The target is a ketosteroid isomerase-related protein from Streptococcus.

Target sequence: MGMIEMTVDYKELVAQSYQAMAEGRIADFKAYFADQLVWKEAEGFPYGGVYHGIDAVVDHVHSRLGSEWMDYQATPKAYFVSENQVVVHGQYSGTYKKTNKFFRADFAHFYRFDEAGKVVNFIQVVDSALVQAAMTL

Starting minibinder sequence: SEEEEELDRKFVEEFMRIHKKLEEAEKKGGLNSKEALELWDELAELVEKNLDKFVRLAEDPEYAKKLGIYPDN

Folding the sequences together gives this model.
């Protein structure tokens, strides 16, 4: 604590995690998260729920986004950093395979880091009506 | 409009207040204290209910700075 003046660059860590997922570097992506991660996916989002540990998130969220959607992207646009917390504004885009309907929706992602510099909590906020509309014929 | 800006200002004030209290709660009781976890959820709920305001601030850094919040784009 007391002798170090340099802070961990939490914005850069979060930005790199988006890049890792966008490039399909799954092992790199997983490394940003603490073993004790609690990840809250928005209730109205198709894979909504509370996940424990990054493996569960990748298996139940990212893998399904990859298989059920065409060109699904989470594109970060702005970062709000305060101490060990990062709130991100960005946009999702993608086409749901079963309906062939495109959507674009703003999101807010909330990251909280532990003392080891790993994400220990995540919350997704998104306009779920837009995602649900794309999933409905 | 002046009414829209006043509502945006109130949103920013609440956002910053919750963030500050969360930092204090973490220092007092640790990352997983009941108070910290509740404030974490409260912050997300505030943004969820005001997603339009959050997006407007995130997309207009000069306006956001005017109201007291500083995105790092």

All structures and binding effects described here are computed predictions, not measurements.

## Mutant 1: E59→D

E59→D is predicted to render the binder less potent at binding the target. In helix 2, E59 rests against target H89, close to the like charge of target D106. The shorter aspartate forms a salt bridge with target K77 but leaves H89, and binder D72 loses its salt bridge to target K11. The new pairing apparently fails to cover these losses, so the starting sequence remains the working design.

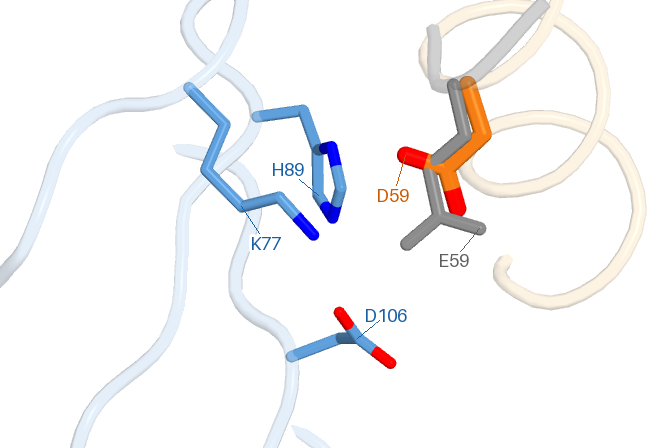
E59→D with target K77, H89 and D106, showing the old side chain in gray, the new in orange and target residues in blue. Only one of the repeated predictions is pictured each time, with dashes for its possible hydrogen bonds; the discussion ignores those that don't recur across predictions.

## Mutant 2: L37→Y

Modelled against the target, L37→Y shows essentially no change in affinity. This helix 2 leucine only grazes target R112 and N121, whereas the larger tyrosine lies against target V38 and N121. Binder W40 gains contact with target Q85, but binder D41 loses its salt bridge to target K40. These changes may cancel, and L37 stays.

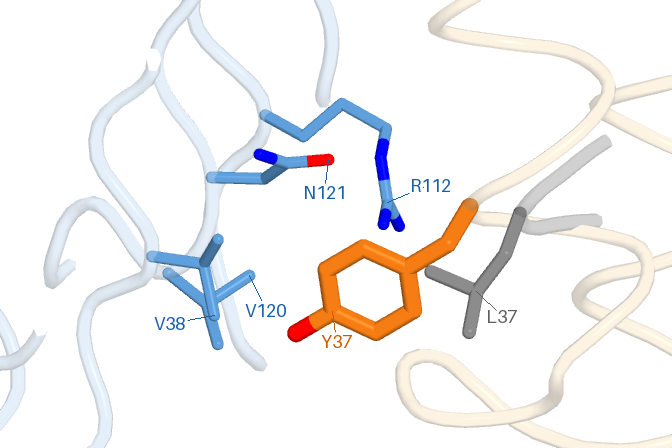
L37→Y with target V38, R112, V120 and N121.

## Mutant 3: E59→R

In the predictions, E59→R seems to hurt binding. Arginine turns the repulsion from target D106 into a salt bridge, yet, like aspartate, gives up target H89. The binder's tail also rearranges: D72 trades target K11 for V81, and N73 hydrogen-bonds to the backbone of target Y79. Both swaps at position 59 suggest that covering H89 may matter more than pairing charges. E59 is retained.

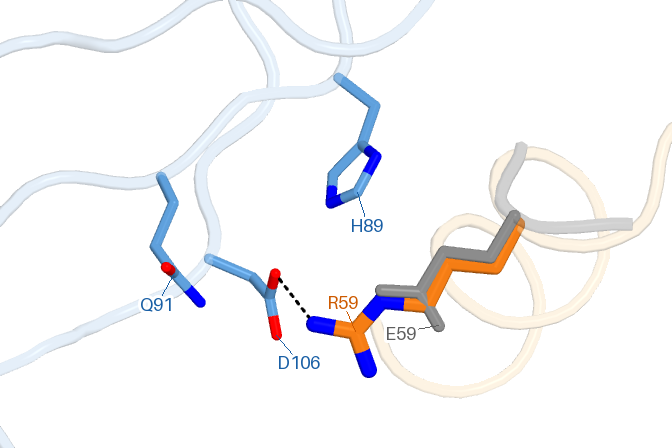
E59→R with target H89, Q91 and D106.

## Mutant 4: V55→M

The V55→M mutant looks like a large step backward in computed affinity. Methionine touches the same target residues as the helix 2 valine, H89 and D106, but neighbouring binder E59 is displaced from H89, and binder W40 exchanges target N121 for Q85. A long side chain probably crowds a site suited to a compact one. The swap is dropped.

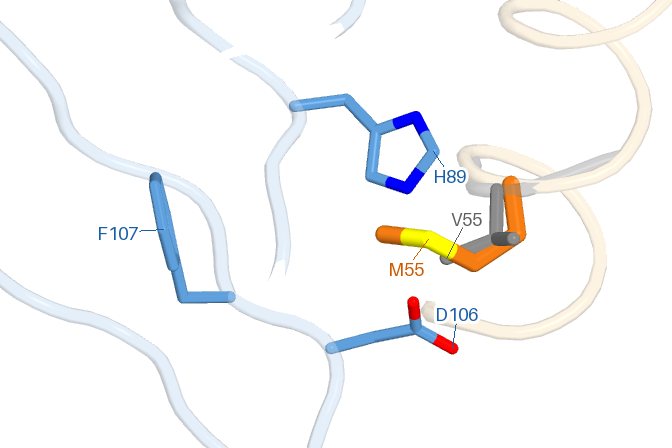
V55→M with target H89, D106 and F107.

## Mutant 5: F15→L

F15→L makes the binder a weaker predicted partner for the target. The helix 1 phenylalanine only brushes target V87, and leucine makes no lasting target contact. Although binder H19 gains a hydrogen bond to target S82, binder F54 loses target V88 and binder D72 loses its salt bridge. The aromatic ring may help position the surrounding interface, and it stays.

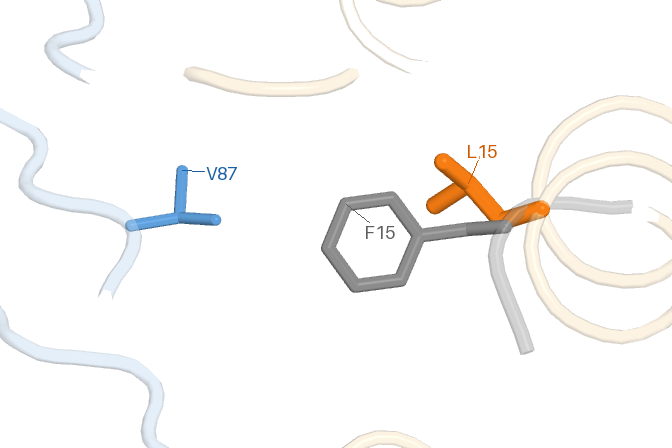
F15→L with target V87.

## Mutant 6: L31→F

The L31→F variant shows a computed loss in affinity. In the loop between the helices, L31 lies against target D114 and makes a backbone hydrogen bond to target R112. Phenylalanine preserves both and also reaches target E115. The contacts do not explain the loss, although a larger hydrophobic ring may be a poor match for these acidic neighbours. L31 is kept.

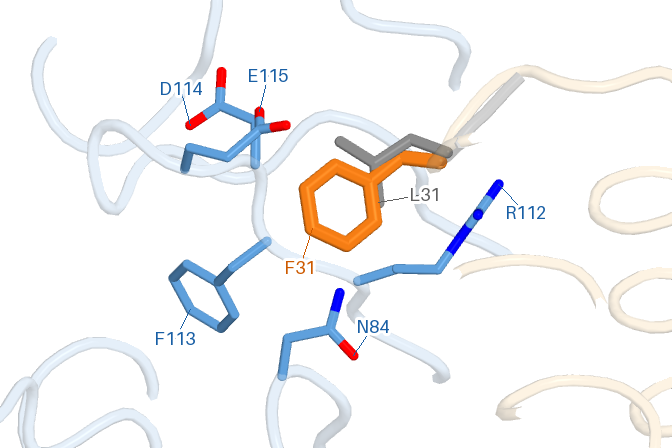
L31→F with target N84, R112, F113, D114 and E115.

## Mutant 7: H19→L

H19→L seems to help modelled binding. The helix 1 histidine sits against target S82 and Q85 and hydrogen-bonds to the latter. Leucine keeps the S82 contact, while binder E26 takes over hydrogen bonding to Q85. A nonpolar side chain may be easier to bury here, provided Q85 finds another partner. This mutant becomes the working design.

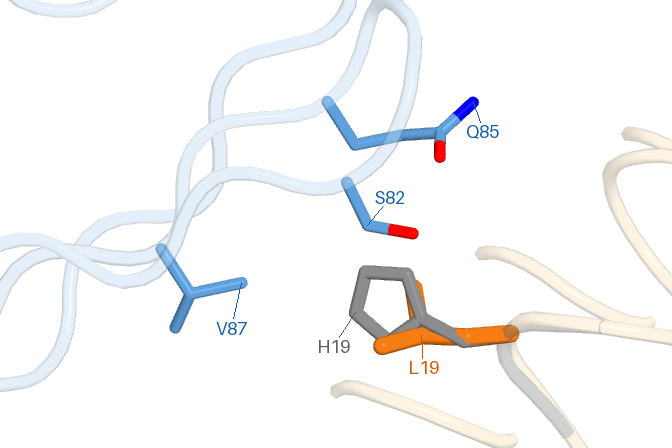
H19→L with target S82, Q85 and V87.

## Mutant 8: I69→V

The I69→V mutant looks like a wash in the predictions. Both branched side chains meet target F80 from the binder's C-terminal loop, so the extra carbon of isoleucine appears dispensable. The working design keeps I69.

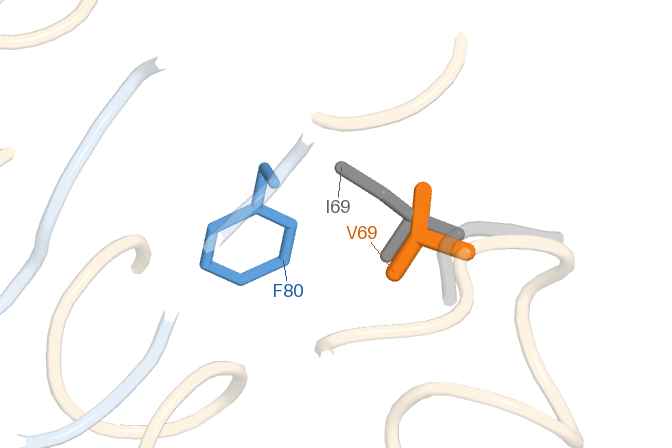
I69→V with target F80.

## Mutant 9: W40→F

W40→F is expected to render the binder more potent at binding the target. From helix 2, tryptophan spans target F110, Y111, R112, N121 and I123. Phenylalanine retains all of these and adds target F122, suggesting that the smaller ring settles more closely against the strands. The swap joins H19→L in the working design.

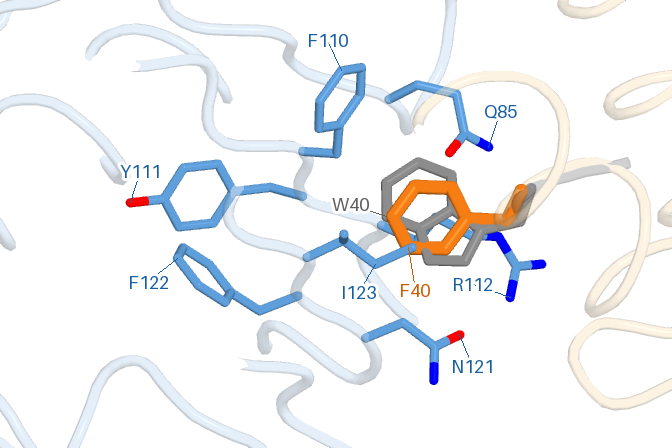
W40→F with target Q85, F110, Y111, R112, N121, F122 and I123.

## Mutant 10: N32→E

For N32→E, calculated affinity is about the same. This loop asparagine skims target V120, and glutamate has no persistent target partner. So marginal a contact presumably contributes little, and N32 remains.

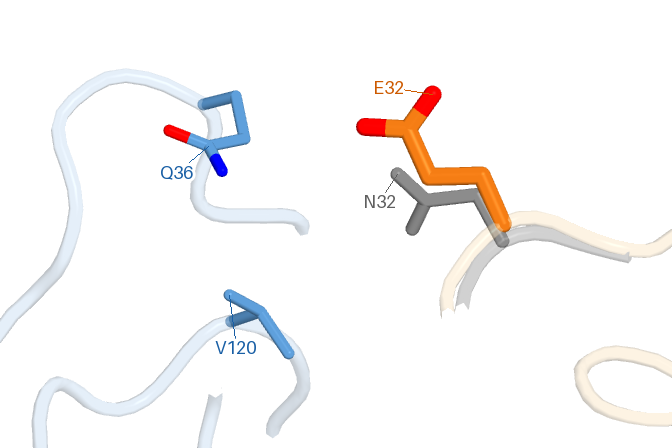
N32→E with target Q36 and V120.

## Mutant 11: E23→N

E23→N seems not to matter for predicted binding. In helix 1, E23 hydrogen-bonds to target S82 and leans on the similarly charged target E83. Asparagine keeps both contacts without the repulsion, and binder K27 forms a salt bridge to E83. The better charge match brings no evident benefit, and the swap is not adopted.

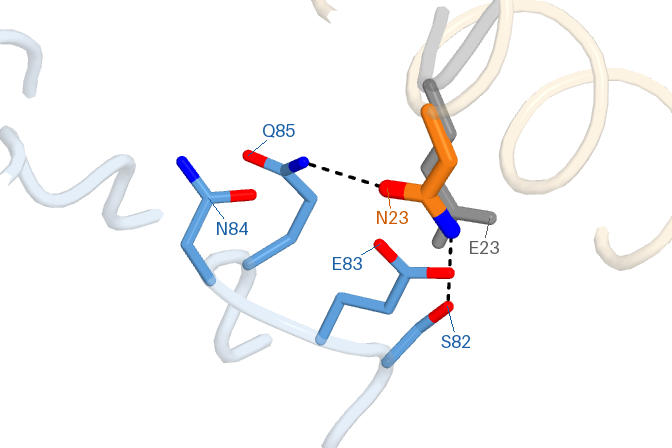
E23→N with target S82, E83, N84 and Q85.

## Mutant 12: E23→T

The E23→T mutant looks level with the working design in modelled affinity. Threonine still touches target E83 but lacks the hydrogen bond to target S82. Taken with the asparagine result, this suggests that neither that bond nor the charge is decisive. E23 stays.

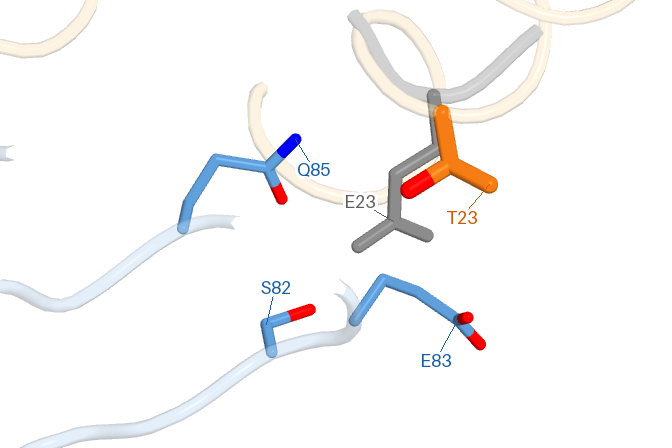
E23→T with target S82, E83 and Q85.

## Mutant 13: L7→K

L7→K leaves predicted binding neither stronger nor weaker. Neither leucine nor lysine engages the target consistently from this early position in helix 1, which probably explains why the added charge is tolerated. L7 is retained.

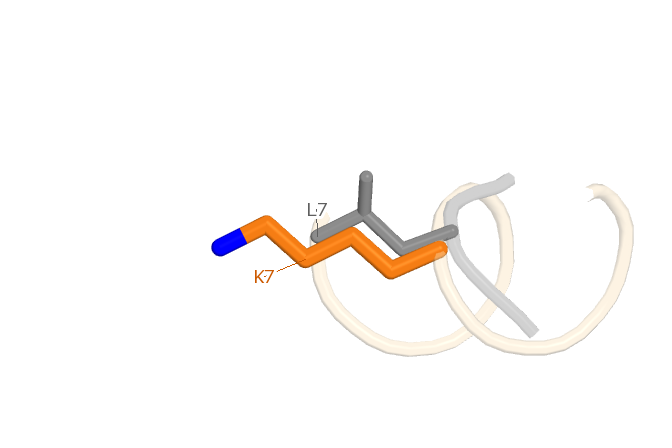
L7→K, with no target residue close enough to be drawn.

## Mutant 14: Y70→Q

The Y70→Q variant gives no appreciable change in computed affinity. In the C-terminal loop, tyrosine lightly touches target Y79 and F80, and glutamine only F80. Binder D72 gains target V81 and loses its salt bridge to target K11, so that bridge alone is unlikely to explain the earlier losses. Y70 is kept.

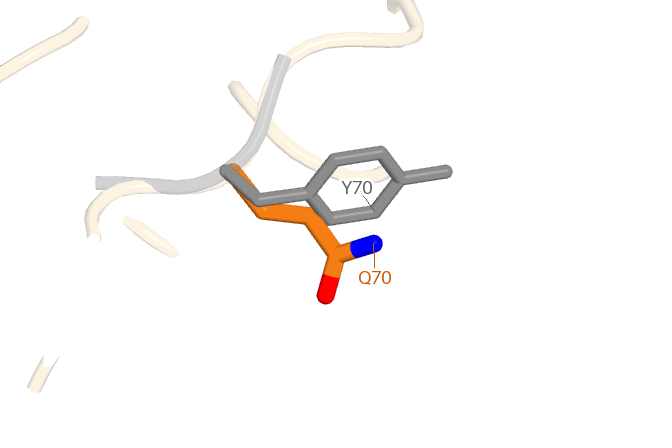
Y70→Q, with no target residue near enough to be drawn.

## Mutant 15: A58→G

A58→G appears to have little bearing on modelled binding. The helix 2 alanine nestles against target F80 and H89, whereas glycine makes only glancing contact with these and target A78. The salt bridge from binder D72 again disappears. The methyl group seems expendable, but with nothing gained, A58 remains.

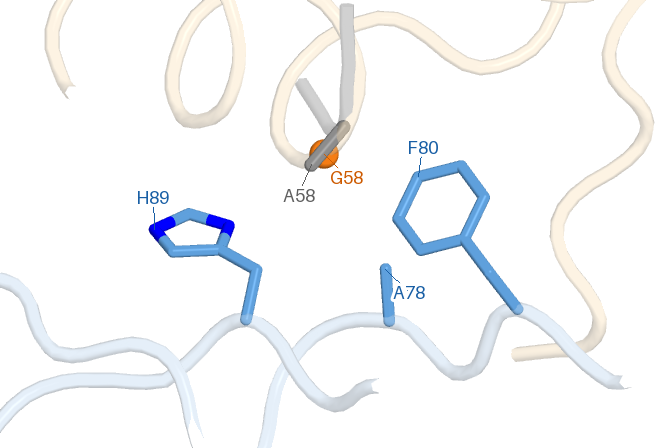
A58→G with target A78, F80 and H89.

## Mutant 16: E26→Q

The E26→Q mutant looks like an even trade in the predictions. In helix 1, E26 hydrogen-bonds to target N84 and forms a salt bridge with target R112. Glutamine hydrogen-bonds to both, and binder L31 gains side-chain contact with R112. A neutral polar partner apparently suffices, and the working design is unchanged.

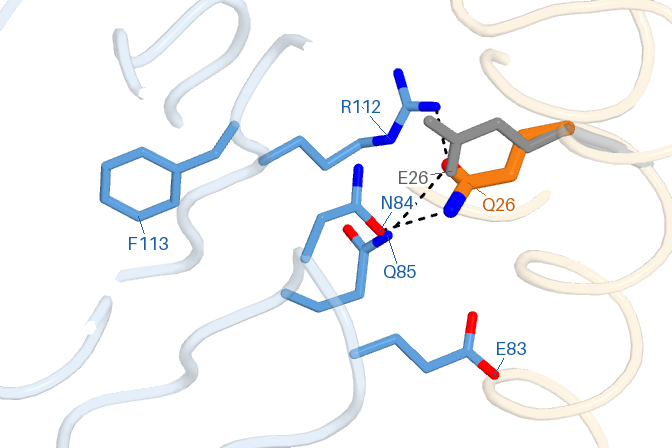
E26→Q with target E83, N84, Q85, R112 and F113.

## Mutant 17: A58→Q

A58→Q is predicted to weaken the binder's hold on the target. Glutamine keeps target H89 and reaches target A78 but loses target F80, as do binder F54 and P71. Binder F15 moves from target V87 to F80, which binder L19 now also touches. Since glycine is tolerated, the likely problem is bulk that disturbs the fit around F80. The swap is discarded.

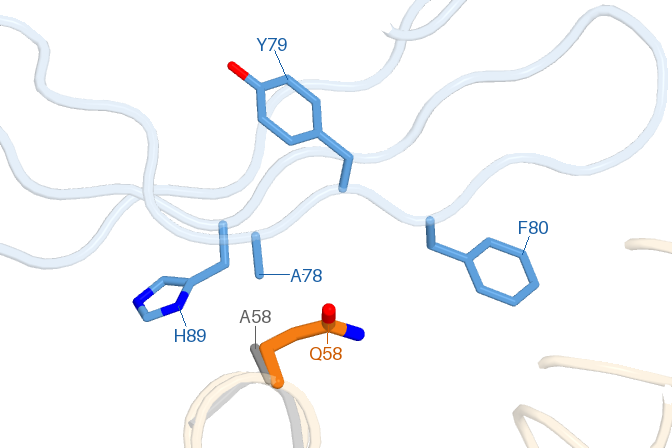
A58→Q with target A78, Y79, F80 and H89.

## Final design

The best design overall is H19→L/W40→F. It is predicted to bind far better than the starting sequence, and its interface is modelled with confidence.

Final sequence: SEEEEELDRKFVEEFMRILKKLEEAEKKGGLNSKEALELFDELAELVEKNLDKFVRLAEDPEYAKKLGIYPDN

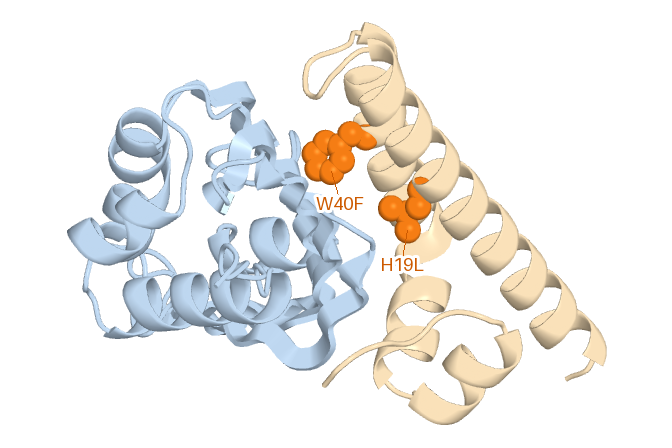
The final complex, with the target in pale blue, the binder in pale orange and the side chains changed from the start as orange spheres.

## What this target wants

The predictions favor close, largely hydrophobic contact between binder helix 2 and the target's strands. Binder F40, L43, A44 and V47 surround target F110, with phenylalanine preferred to tryptophan at position 40. Binder F54 spans target F80, V87, V88, H89 and A108, while binder I69 and P71 also cover F80. Near target H89, the models prefer compact valine at binder position 55, a very small residue at 58 and glutamate at 59.

Elsewhere on the binder, they favor phenylalanine at 15, leucine at 19 facing target S82 and Q85, and leucine at 31. Either glutamate or glutamine at 26 serves target N84 and R112. Binder positions 7, 23, 32, 37, 69 and 70 tolerate the swaps tried.

The predictions argue against added bulk at binder positions 31, 55 and 58, against replacing the ring at 15 with leucine, and against gaining a salt bridge at 59 at the expense of contact with target H89.